Engineer: Which surface does this antibody Fv cover on its target, a DUF2171 domain-containing protein from Methylovorus?
Target: MSVSHAILPGMPVLSAQNTKVGTVDGLEGTNLIKLTKDEQGQHHYIPKDWVASTDNAEVKLSCDEKRAVSEWLTQPN
Starting design: VH: EVKLLESGPGLVAPSESLSITCTISGFSVSDHAVSWIRQPPGKGLEWLGVIRADGKLNFNSLFKSRLSITRDNSKSQVFLEMDSLQTDDTAMYYCAKMASPNILDYWGQGTSVTVSS VL: EIVMTQSPKFMSTSIGDRVNITCKATQNVSFYLTWYQQKPGQSPQALIFLADIRNTGVPARFTGSGSGTDFTLTINNVKSEDLADYFCLQTGSKPLTFGSGTKLEIK

Folding the sequences together gives this model.
Amino acid sequence: MSVSHAILPGMPVLSAQNTKVGTVDGLEGTNLIKLTKDEQGQHHYIPKDWVASTDNAEVKLSCDEKRAVSEWLTQPN
Amino acid sequence: EVKLLESGPGLVAPSESLSITCTISGFSVSDHAVSWIRQPPGKGLEWLGVIRADGKLNFNSLFKSRLSITRDNSKSQVFLEMDSLQTDDTAMYYCAKMASPNILDYWGQGTSVTVSS
Amino acid sequence: EIVMTQSPKFMSTSIGDRVNITCKATQNVSFYLTWYQQKPGQSPQALIFLADIRNTGVPARFTGSGSGTDFTLTINNVKSEDLADYFCLQTGSKPLTFGSGTKLEIK
């Protein structure tokens, strides 16, 4: 457990370089964060393991944006 | 296996309307956006617009006044309507699946539309 | 609208050669660029996603590079089956815009 604060709906999700990846919609199962629909109307799911920090009411990821959007899921696993 | 298949009228008279049906298998139209693209003979590709997974629409402004895109989720079909066709609307018309993140990963085989008097 | 300038328009090459095709965007599209191959009489097939990620089943001799505004598709060790049109698509901004295309012929 590497995070110190709760992950809540509405929190921005940022890459390691502070580019926006998405916005928290909620949690999915034990291991995933569900993101709000993107501009294509699609939800994405990212592993909680990617979270480096939840300080400042933001979910900061340990990876860059390109890796996040190339590896995120369109369905829960 | 993902498949998209366009079906259209082939020949359309000038000033008439075009209707093309995209019939889809291998994914749900409520889960993935579908774009329409055309390719005039010997020319580059043009993006016409998209129906998003949530049913909302975006159009290329060049075509927006003439385009309508709708879908029927129960039949797995997406429809393109275009009004007031002219000879320069002659093209191969494609539908294509939008994958995350923002990729047109599967295209239909295309349907040829000729606008001629 | 973001204009994608693709070059060359036409290229004649020999089996075994290395080919570079470039796309330049008028505005930053980050890594949101896809390369397509369109063989005669066929629909476009995706080769490279997100500037440099090879699609499943695409041979390793196809590589993509670049980011921002300048992108390159490289075909190493060209084979006869590579006869096709090639083009890029930017999806970083709407409207989506395509490169003008490169026709690759084999001598």
């Amino acid at each position: 457990m590497s995070v110190s604060h709760a992950i809540l709906p509405g929190m921005p999700v940022l890459s390691a370089q502070n580019t926006k990846v998405g916005t928290v919609d909620g949690l999915e199962g034990t291991n995933l964060i569900k993101l709000t629909k993107d501009e294509q109307g699609q939800h994405h799911y990212i592993p909680k393991d990617w979270v480096a920090s939840t300080d400042n009411a933001e979910v900061k990821l340990s990876c860059d944006e390109k890796r996040a959007v190339s590896e995120w899921l369109t369905q829960p696993n | 296996e993902v498949k998209l298949l366009e079906s259209g009228p082939g020949l359309v008279a000038p000033s008439e309307s075009l209707s093309i049906t995209c019939t889809i298998s291998g994914f749900s139209v409520s889960d993935h956006a579908v774009s329409w693209i055309r390719q005039p003979p010997g020319k580059g590709l043009e993006w016409l617009g998209v129906i998003r997974a949530d049913g909302k629409l975006n159009f290329n402004s060049l075509f927006k006044s003439r385009l309508s895109i709708t879908r029927d989720n129960s039949k797995s079909q997406v429809f393109l309507e275009m009004d007031s066709l002219q000879t320069d609307d002659t093209a191969m018309y494609y539908c294509a699946k939008m994958a995350s993140p923002n990729i047109l990963d599967y295209w239909g085989q295309g349907t040829s539309v000729t606008v001629s008097s | 609208e973001i204009v994608m300038t693709q070059s060359p328009k036409f290229m004649s090459t020999s089996i075994g050669d290395r080919v570079n095709i470039t796309c330049k965007a008028t505005q930053n599209v980050s890594f949101y660029l896809t390369w397509y191959q369109q063989k005669p009489g066929q629909s476009p097939q995706a080769l490279i996603f997100l500037a440099d990620i090879r699609n499943t089943g695409v041979p390793a001799r196809f590589t993509g590079s670049g980011s921002g505004t300048d992108f390159t598709l490289t075909i190493n060790n060209v084979k006869s089956e590579d006869l096709a049109d090639y083009f890029c698509l930017q999806t970083g901004s709407k409207p989506l815009t395509f490169g003008s295309g490169t026709k690759l012929e084999i001598k």

Analyst: It covers a polar loop from E39 to Q42, H44 on a strand, and a helix face bearing E65, K66, V69 and S70. Binder residues are marked VH or VL and numbered sequentially along each chain; unmarked residues are the target's. All structures and binding effects here are predictions, not experimental findings.

Engineer: In CDR-H3, VH A99 has no steady contact and VH N102 hydrogen-bonds to Q40. Can I order VH A99S + VH N102R without losing binding?

Analyst: Yes, predicted binding improves, and this variant becomes the parent. Neither new residue holds a steady contact, VH H32 loses its bond to Q42, and VL K94 trades its E39 salt bridge for a backbone hydrogen bond. These contacts don't explain the gain.

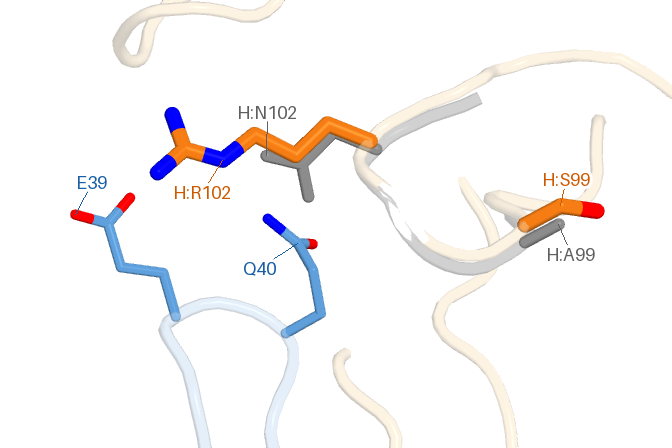
VH A99S + VH N102R near E39 and Q40, with old side chains gray, new ones orange and target residues blue. Throughout, dashed lines are the polar contacts of just the one model drawn; the discussion ignores those that don't recur across predictions.

Engineer: VH R52 grips E39 and Q40, VH D54 touches G41, VL F31 lies against the helix, and VL L50's backbone bonds to K66. Does VH R52K + VH D54S + VL F31Y + VL L50P make a stronger partner?

Analyst: No, a far weaker one in the prediction, with no reliable placement on the target. Proline may distort CDR-L2, but any of these substitutions could contribute.

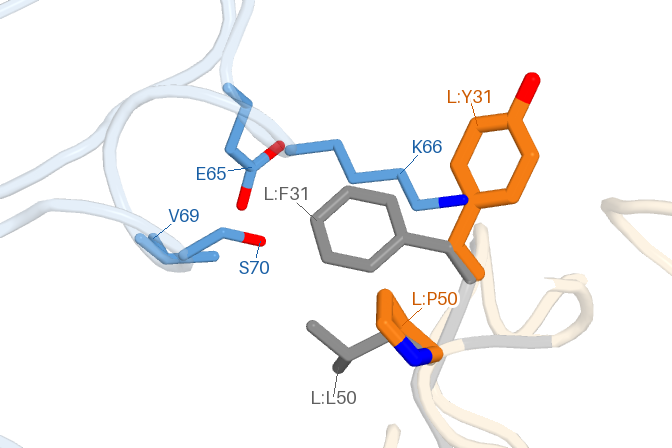
VL F31Y + VL L50P, overlaid on the parent's pose, beside E65, K66, V69 and S70.

Engineer: VH S100 hydrogen-bonds to H44 and W72, and VH P101 rests on V69. Your call on VH S100G + VH P101Q: keep, cut or indifferent?

Analyst: Keep; modelled binding improves, making this the parent. VH G100 bonds to W72 through its backbone, while VH Q101 bonds to V69's backbone and contacts V69 and S70. VL L50 also settles against those residues. Added flexibility and a polar side chain may together fit the helix end better.

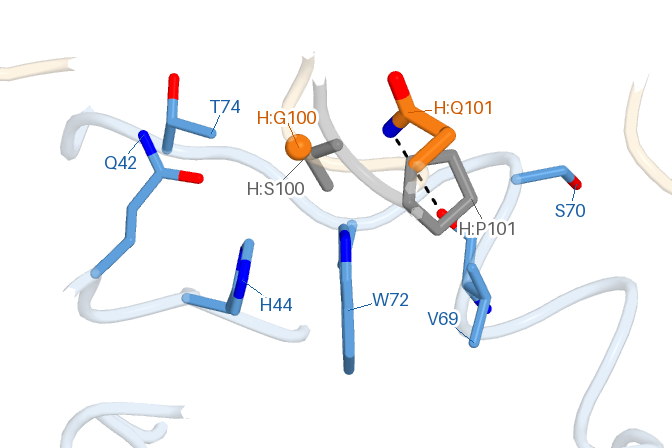
VH S100G + VH P101Q among H44, V69, S70 and W72.

Engineer: VH G100 has that W72 bond, and VH R102 now forms a salt bridge with E39. What is your estimate for VH G100L + VH R102E?

Analyst: It weakens binding sharply, by this estimate, leaving no dependable pose. Leucine may crowd the loop and glutamate may repel E39; the effects can't be separated.

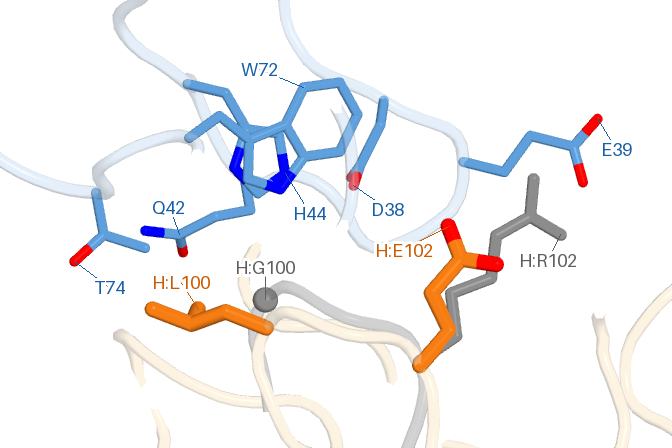
VH G100L + VH R102E near D38, E39, H44 and W72.

Engineer: The backbones of VH D31 and VH A53 bond to Q42 and Q40 respectively, VH R102 pairs with E39, and VL Y32 grazes E65 and V69. With VH D31S + VH A53V + VH R102L + VL Y32E, would binding get stronger?

Analyst: No, it is predicted to weaken greatly, and the docking becomes uncertain. Removing the salt bridge and placing an acid near E65 are both plausible causes.

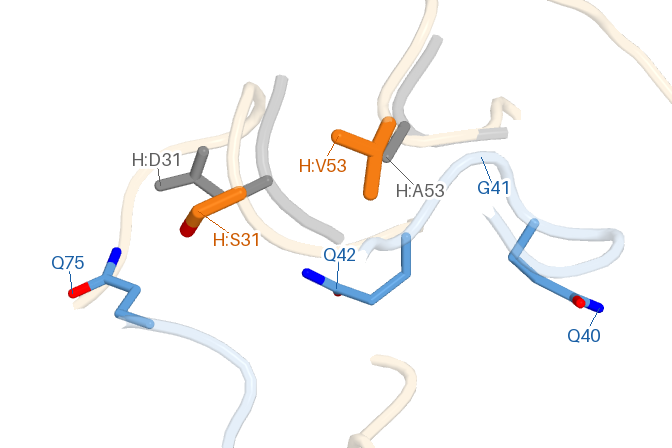
VH A53V + VH D31S beside Q40, G41, Q42 and Q75.

Engineer: VH R52 and VL K94 bond to E39's backbone, VL F31 covers E65, K66 and V69, and VL I53 brushes K66 and S70. Can I safely order VH R52H + VL F31I + VL I53T + VL K94Y?

Analyst: No, computed binding drops steeply, with no trustworthy pose. Loop and helix contacts are disturbed together, so no single substitution can be blamed.

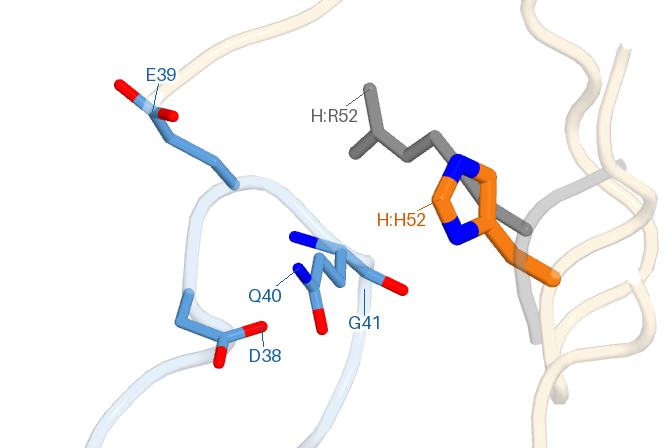
VH R52H beside the loop from D38 to G41.

Engineer: VH G100 and VH Q101 hydrogen-bond to W72 and V69 respectively. Does VH G100S + VH Q101F give the target a stronger partner?

Analyst: No, a much weaker one, as modelled. VH S100 keeps the W72 bond. VH F101 still touches V69 and S70 but loses the hydrogen bond, and VL F31 slips off V69. Earlier parents tolerate this serine, so I suspect the phenylalanine.

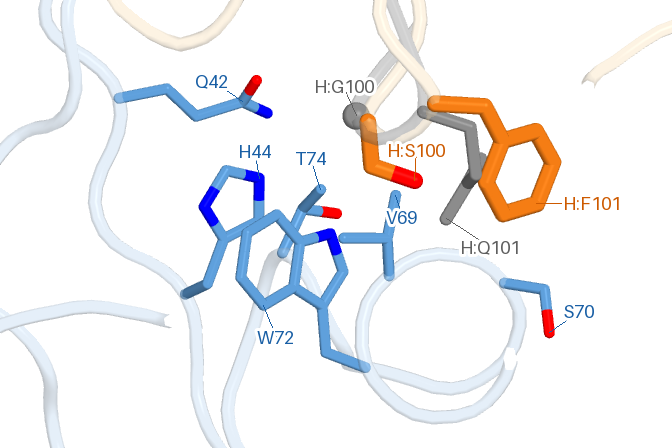
VH G100S + VH Q101F near H44, V69, S70 and W72.

Engineer: In this parent, VH H32 hydrogen-bonds to Q42. Keep or cut VH H32Y?

Analyst: Keep; predicted binding improves, and it becomes the parent. The tyrosine lies against T74 and Q75, near the target's C-terminus. VH D31 shifts from Q42 to Q75, VH A33's backbone picks up Q42, and VH Q101 adds a bond to W72's backbone. The larger ring probably helps by extending the covered surface.

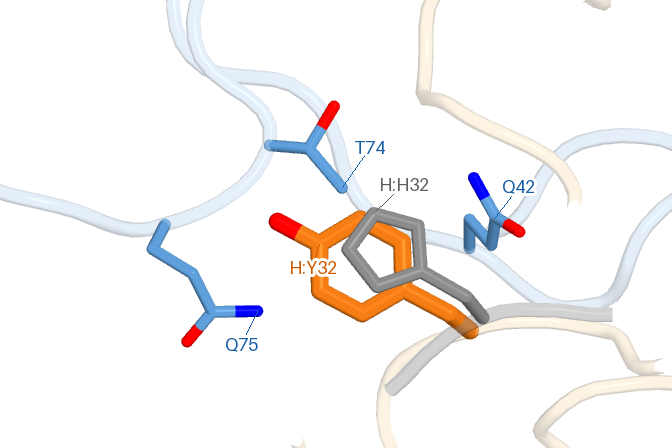
VH H32Y with Q42, T74 and Q75.

Engineer: VL L50 sits against V69 and S70, its backbone bonded to K66. Does VL L50R strengthen, weaken or preserve binding?

Analyst: It weakens it severely, by this estimate, and no convincing pose remains. A long, positive side chain likely suits neither the nonpolar V69 nor the nearby charge of K66.

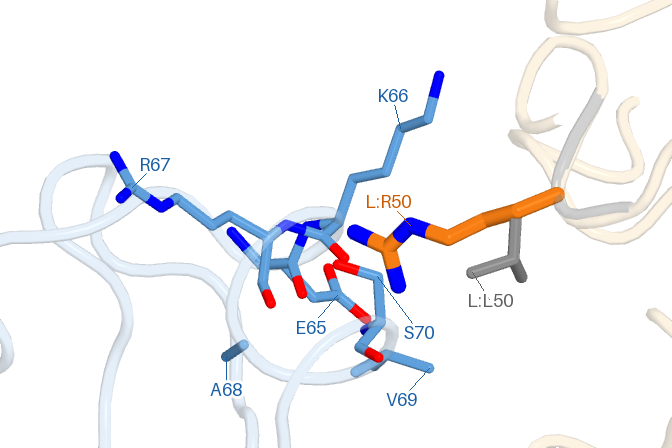
VL L50R, overlaid on the parent's pose, beside the helix from E65 to S70.

Engineer: VH R52 bonds to E39's backbone and, like VH M98, leans on Q40. VH I103 and VL L96 make no steady contact. Would VH R52K + VH M98L + VH I103V + VL L96F bind more strongly?

Analyst: Yes, in the prediction, so this is the new parent. VH K52 and VH L98 preserve the old contacts, VL F96 just reaches Q40, and VH A33 loses its Q42 bond. Better packing around Q40 is possible, but the contacts don't establish a cause.

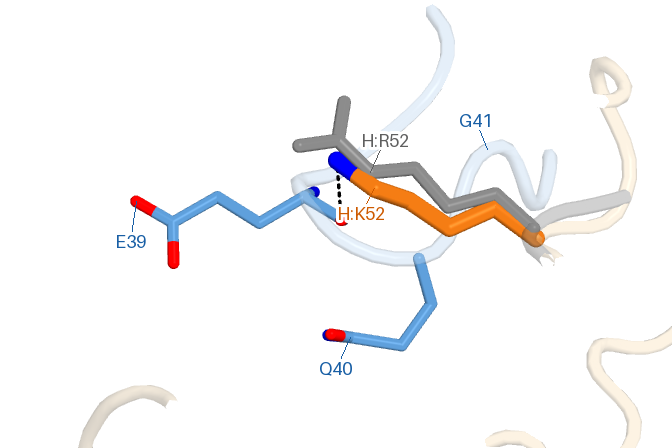
VH R52K beside E39, Q40 and G41.

Engineer: VH S99 only skims Q42. Can I order VH S99Q without worry?

Analyst: No, predicted binding falls a long way. The glutamine finds no steady partner, and VL I53 loses contact with K66. That hardly explains so large a drop; perhaps CDR-H3 needs a small residue here to hold its shape.

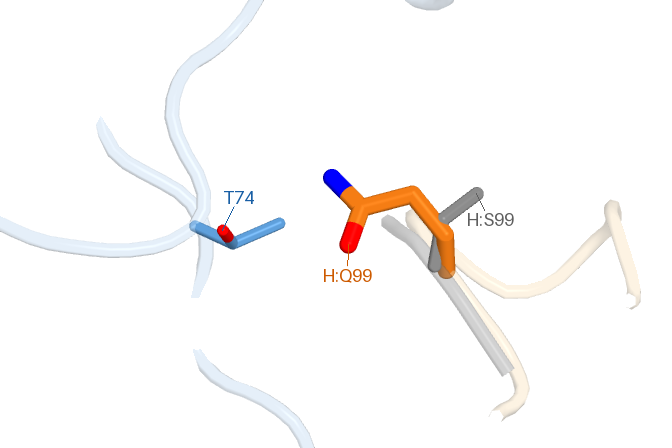
VH S99Q near T74.

Engineer: VH Y32 covers T74 and Q75, VH G100 bonds to W72, VL L50 meets the helix, and VL F96 grazes Q40. Is VH Y32D + VH G100D + VL L50F + VL F96L a stronger partner?

Analyst: No, it is computed to be far weaker. VH D32 and VL L96 make no steady contact, and VL F50 lacks the K66 bond. VH D100 bonds to H44 and W72 but sits near the like-charged D38. VH D31 also releases Q75, and VH A53 releases Q40. Lost contacts and repulsion probably combine.

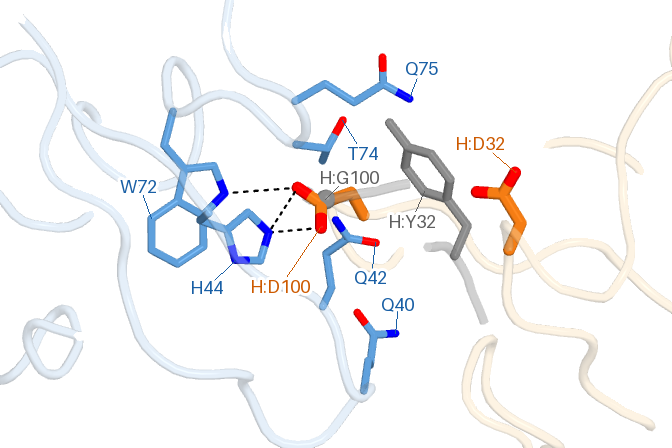
VH G100D + VH Y32D among H44, W72, T74 and Q75.

Engineer: VL K94 hydrogen-bonds to Q40 and to E39's backbone. What's your call on VL K94S?

Analyst: Indifferent; modelled binding is flat, and the parent stays. Serine hardly reaches either residue and VH Q101 eases off V69, while the backbones of VH A33 and VH S99 gain bonds to Q42. The lysine's bonds seem dispensable or readily compensated.

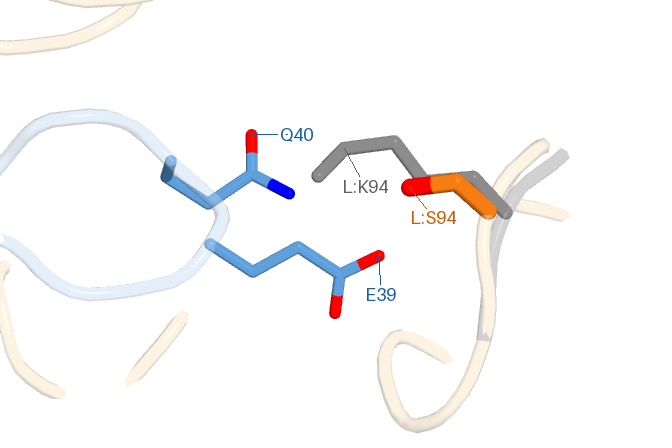
VL K94S beside E39 and Q40.

Engineer: VH Q101 bonds to the backbones of V69 and W72 and rests against V69 and S70. Your best estimate for VH Q101Y?

Analyst: It weakens binding greatly, by this estimate. Tyrosine spreads over V69, S70, W72 and T74 and keeps the W72 bond, but loses the V69 bond. CDR-H1 also rearranges, with VH D31 leaving Q75. As with phenylalanine, a rigid ring seems a poor replacement for the flexible amide.

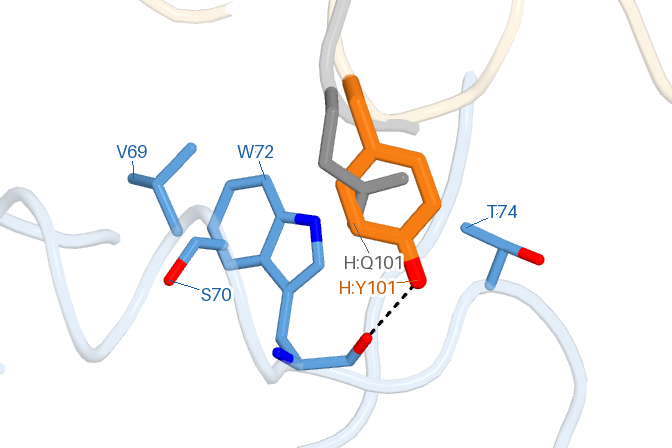
VH Q101Y against V69, S70, W72 and T74.

Engineer: VH K52 bonds to E39's backbone and lies along Q40. If the binder carried VH K52M, would binding get stronger?

Analyst: No, it is expected to stay about the same, so the parent stands. Methionine keeps the Q40 contact without the hydrogen bond, and VH Q101 packs less against V69. A long side chain beside Q40 may matter more than its charge.

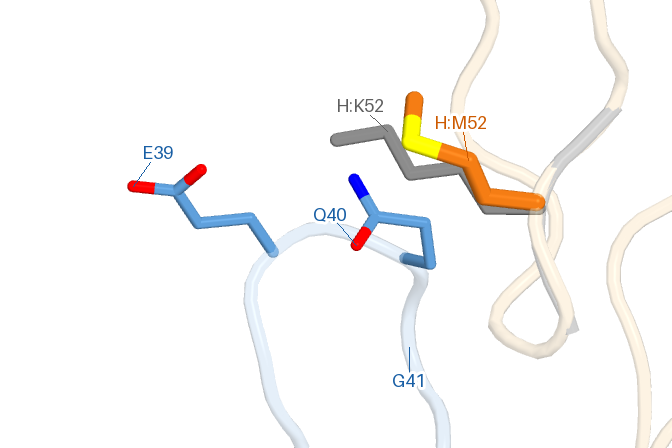
VH K52M beside E39, Q40 and G41.

Engineer: VH Y32 covers T74 and Q75, VH K52 and VH A53 bond to the E39 and Q40 backbones, and VL F31 spans E65, K66 and V69. Can I order VH Y32H + VH K52N + VH A53Q + VL F31Q without losing binding?

Analyst: No, predicted binding drops heavily. VH H32 regains Q42 but misses Q75, VH N52 and VH Q53 lose those backbone bonds, and VL Q31 touches only K66. Contacts thin across the site, which likely explains the loss.

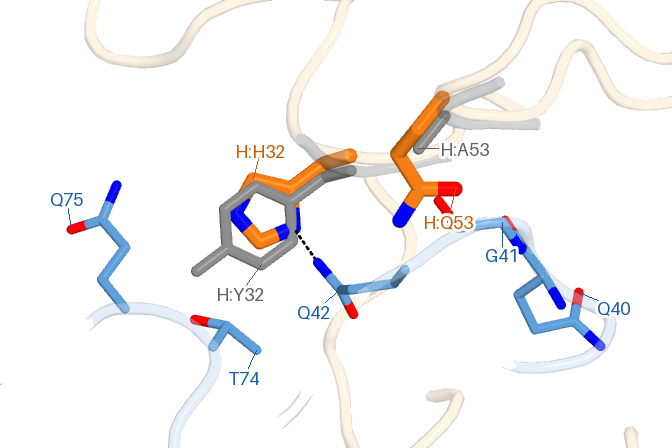
VH A53Q + VH Y32H near Q40, G41, Q42, T74 and Q75.

Engineer: Which design comes out best overall?

Analyst: The current parent, carrying VH H32Y + VH R52K + VH M98L + VH A99S + VH S100G + VH P101Q + VH N102R + VH I103V + VL L96F. It is predicted to bind far better than the start, with a confidently modelled interface.
Final design: VH: EVKLLESGPGLVAPSESLSITCTISGFSVSDYAVSWIRQPPGKGLEWLGVIKADGKLNFNSLFKSRLSITRDNSKSQVFLEMDSLQTDDTAMYYCAKLSGQRVLDYWGQGTSVTVSS VL: EIVMTQSPKFMSTSIGDRVNITCKATQNVSFYLTWYQQKPGQSPQALIFLADIRNTGVPARFTGSGSGTDFTLTINNVKSEDLADYFCLQTGSKPFTFGSGTKLEIK

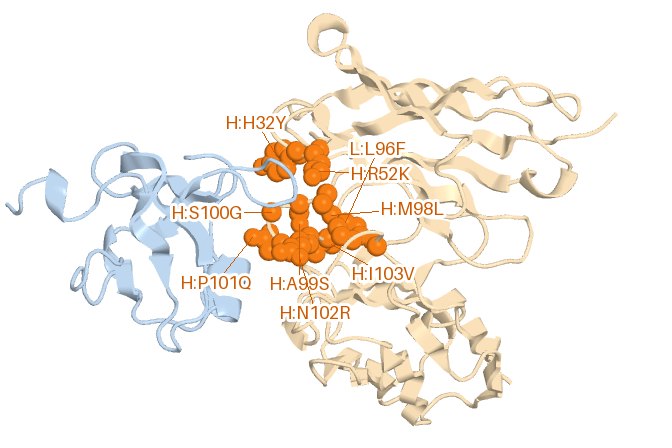
The final complex, with the target pale blue, the binder pale orange and side chains that differ from the start as orange spheres.

Engineer: So what does this target want from a binder?

Analyst: The predictions favor tyrosine at VH 32 over T74 and Q75, and glutamine at VH 101 bonding to the V69 and W72 backbones, preceded by small residues at VH 99 and VH 100. On the helix, they favor nonpolar VL L50 and VL F31, with VL D52 pairing with K66, though the last two are never varied alone. At the Q40 loop, the best design uses VH A53's backbone, VH L98 and a long side chain at VH 52; the charges of VH K52 and VL K94 each look optional.

They disfavor aromatic rings at VH 101, arginine at VL 50 and glutamine at VH 99. Acids near D38, E39 or E65 also look risky, although that evidence comes only from combined substitutions.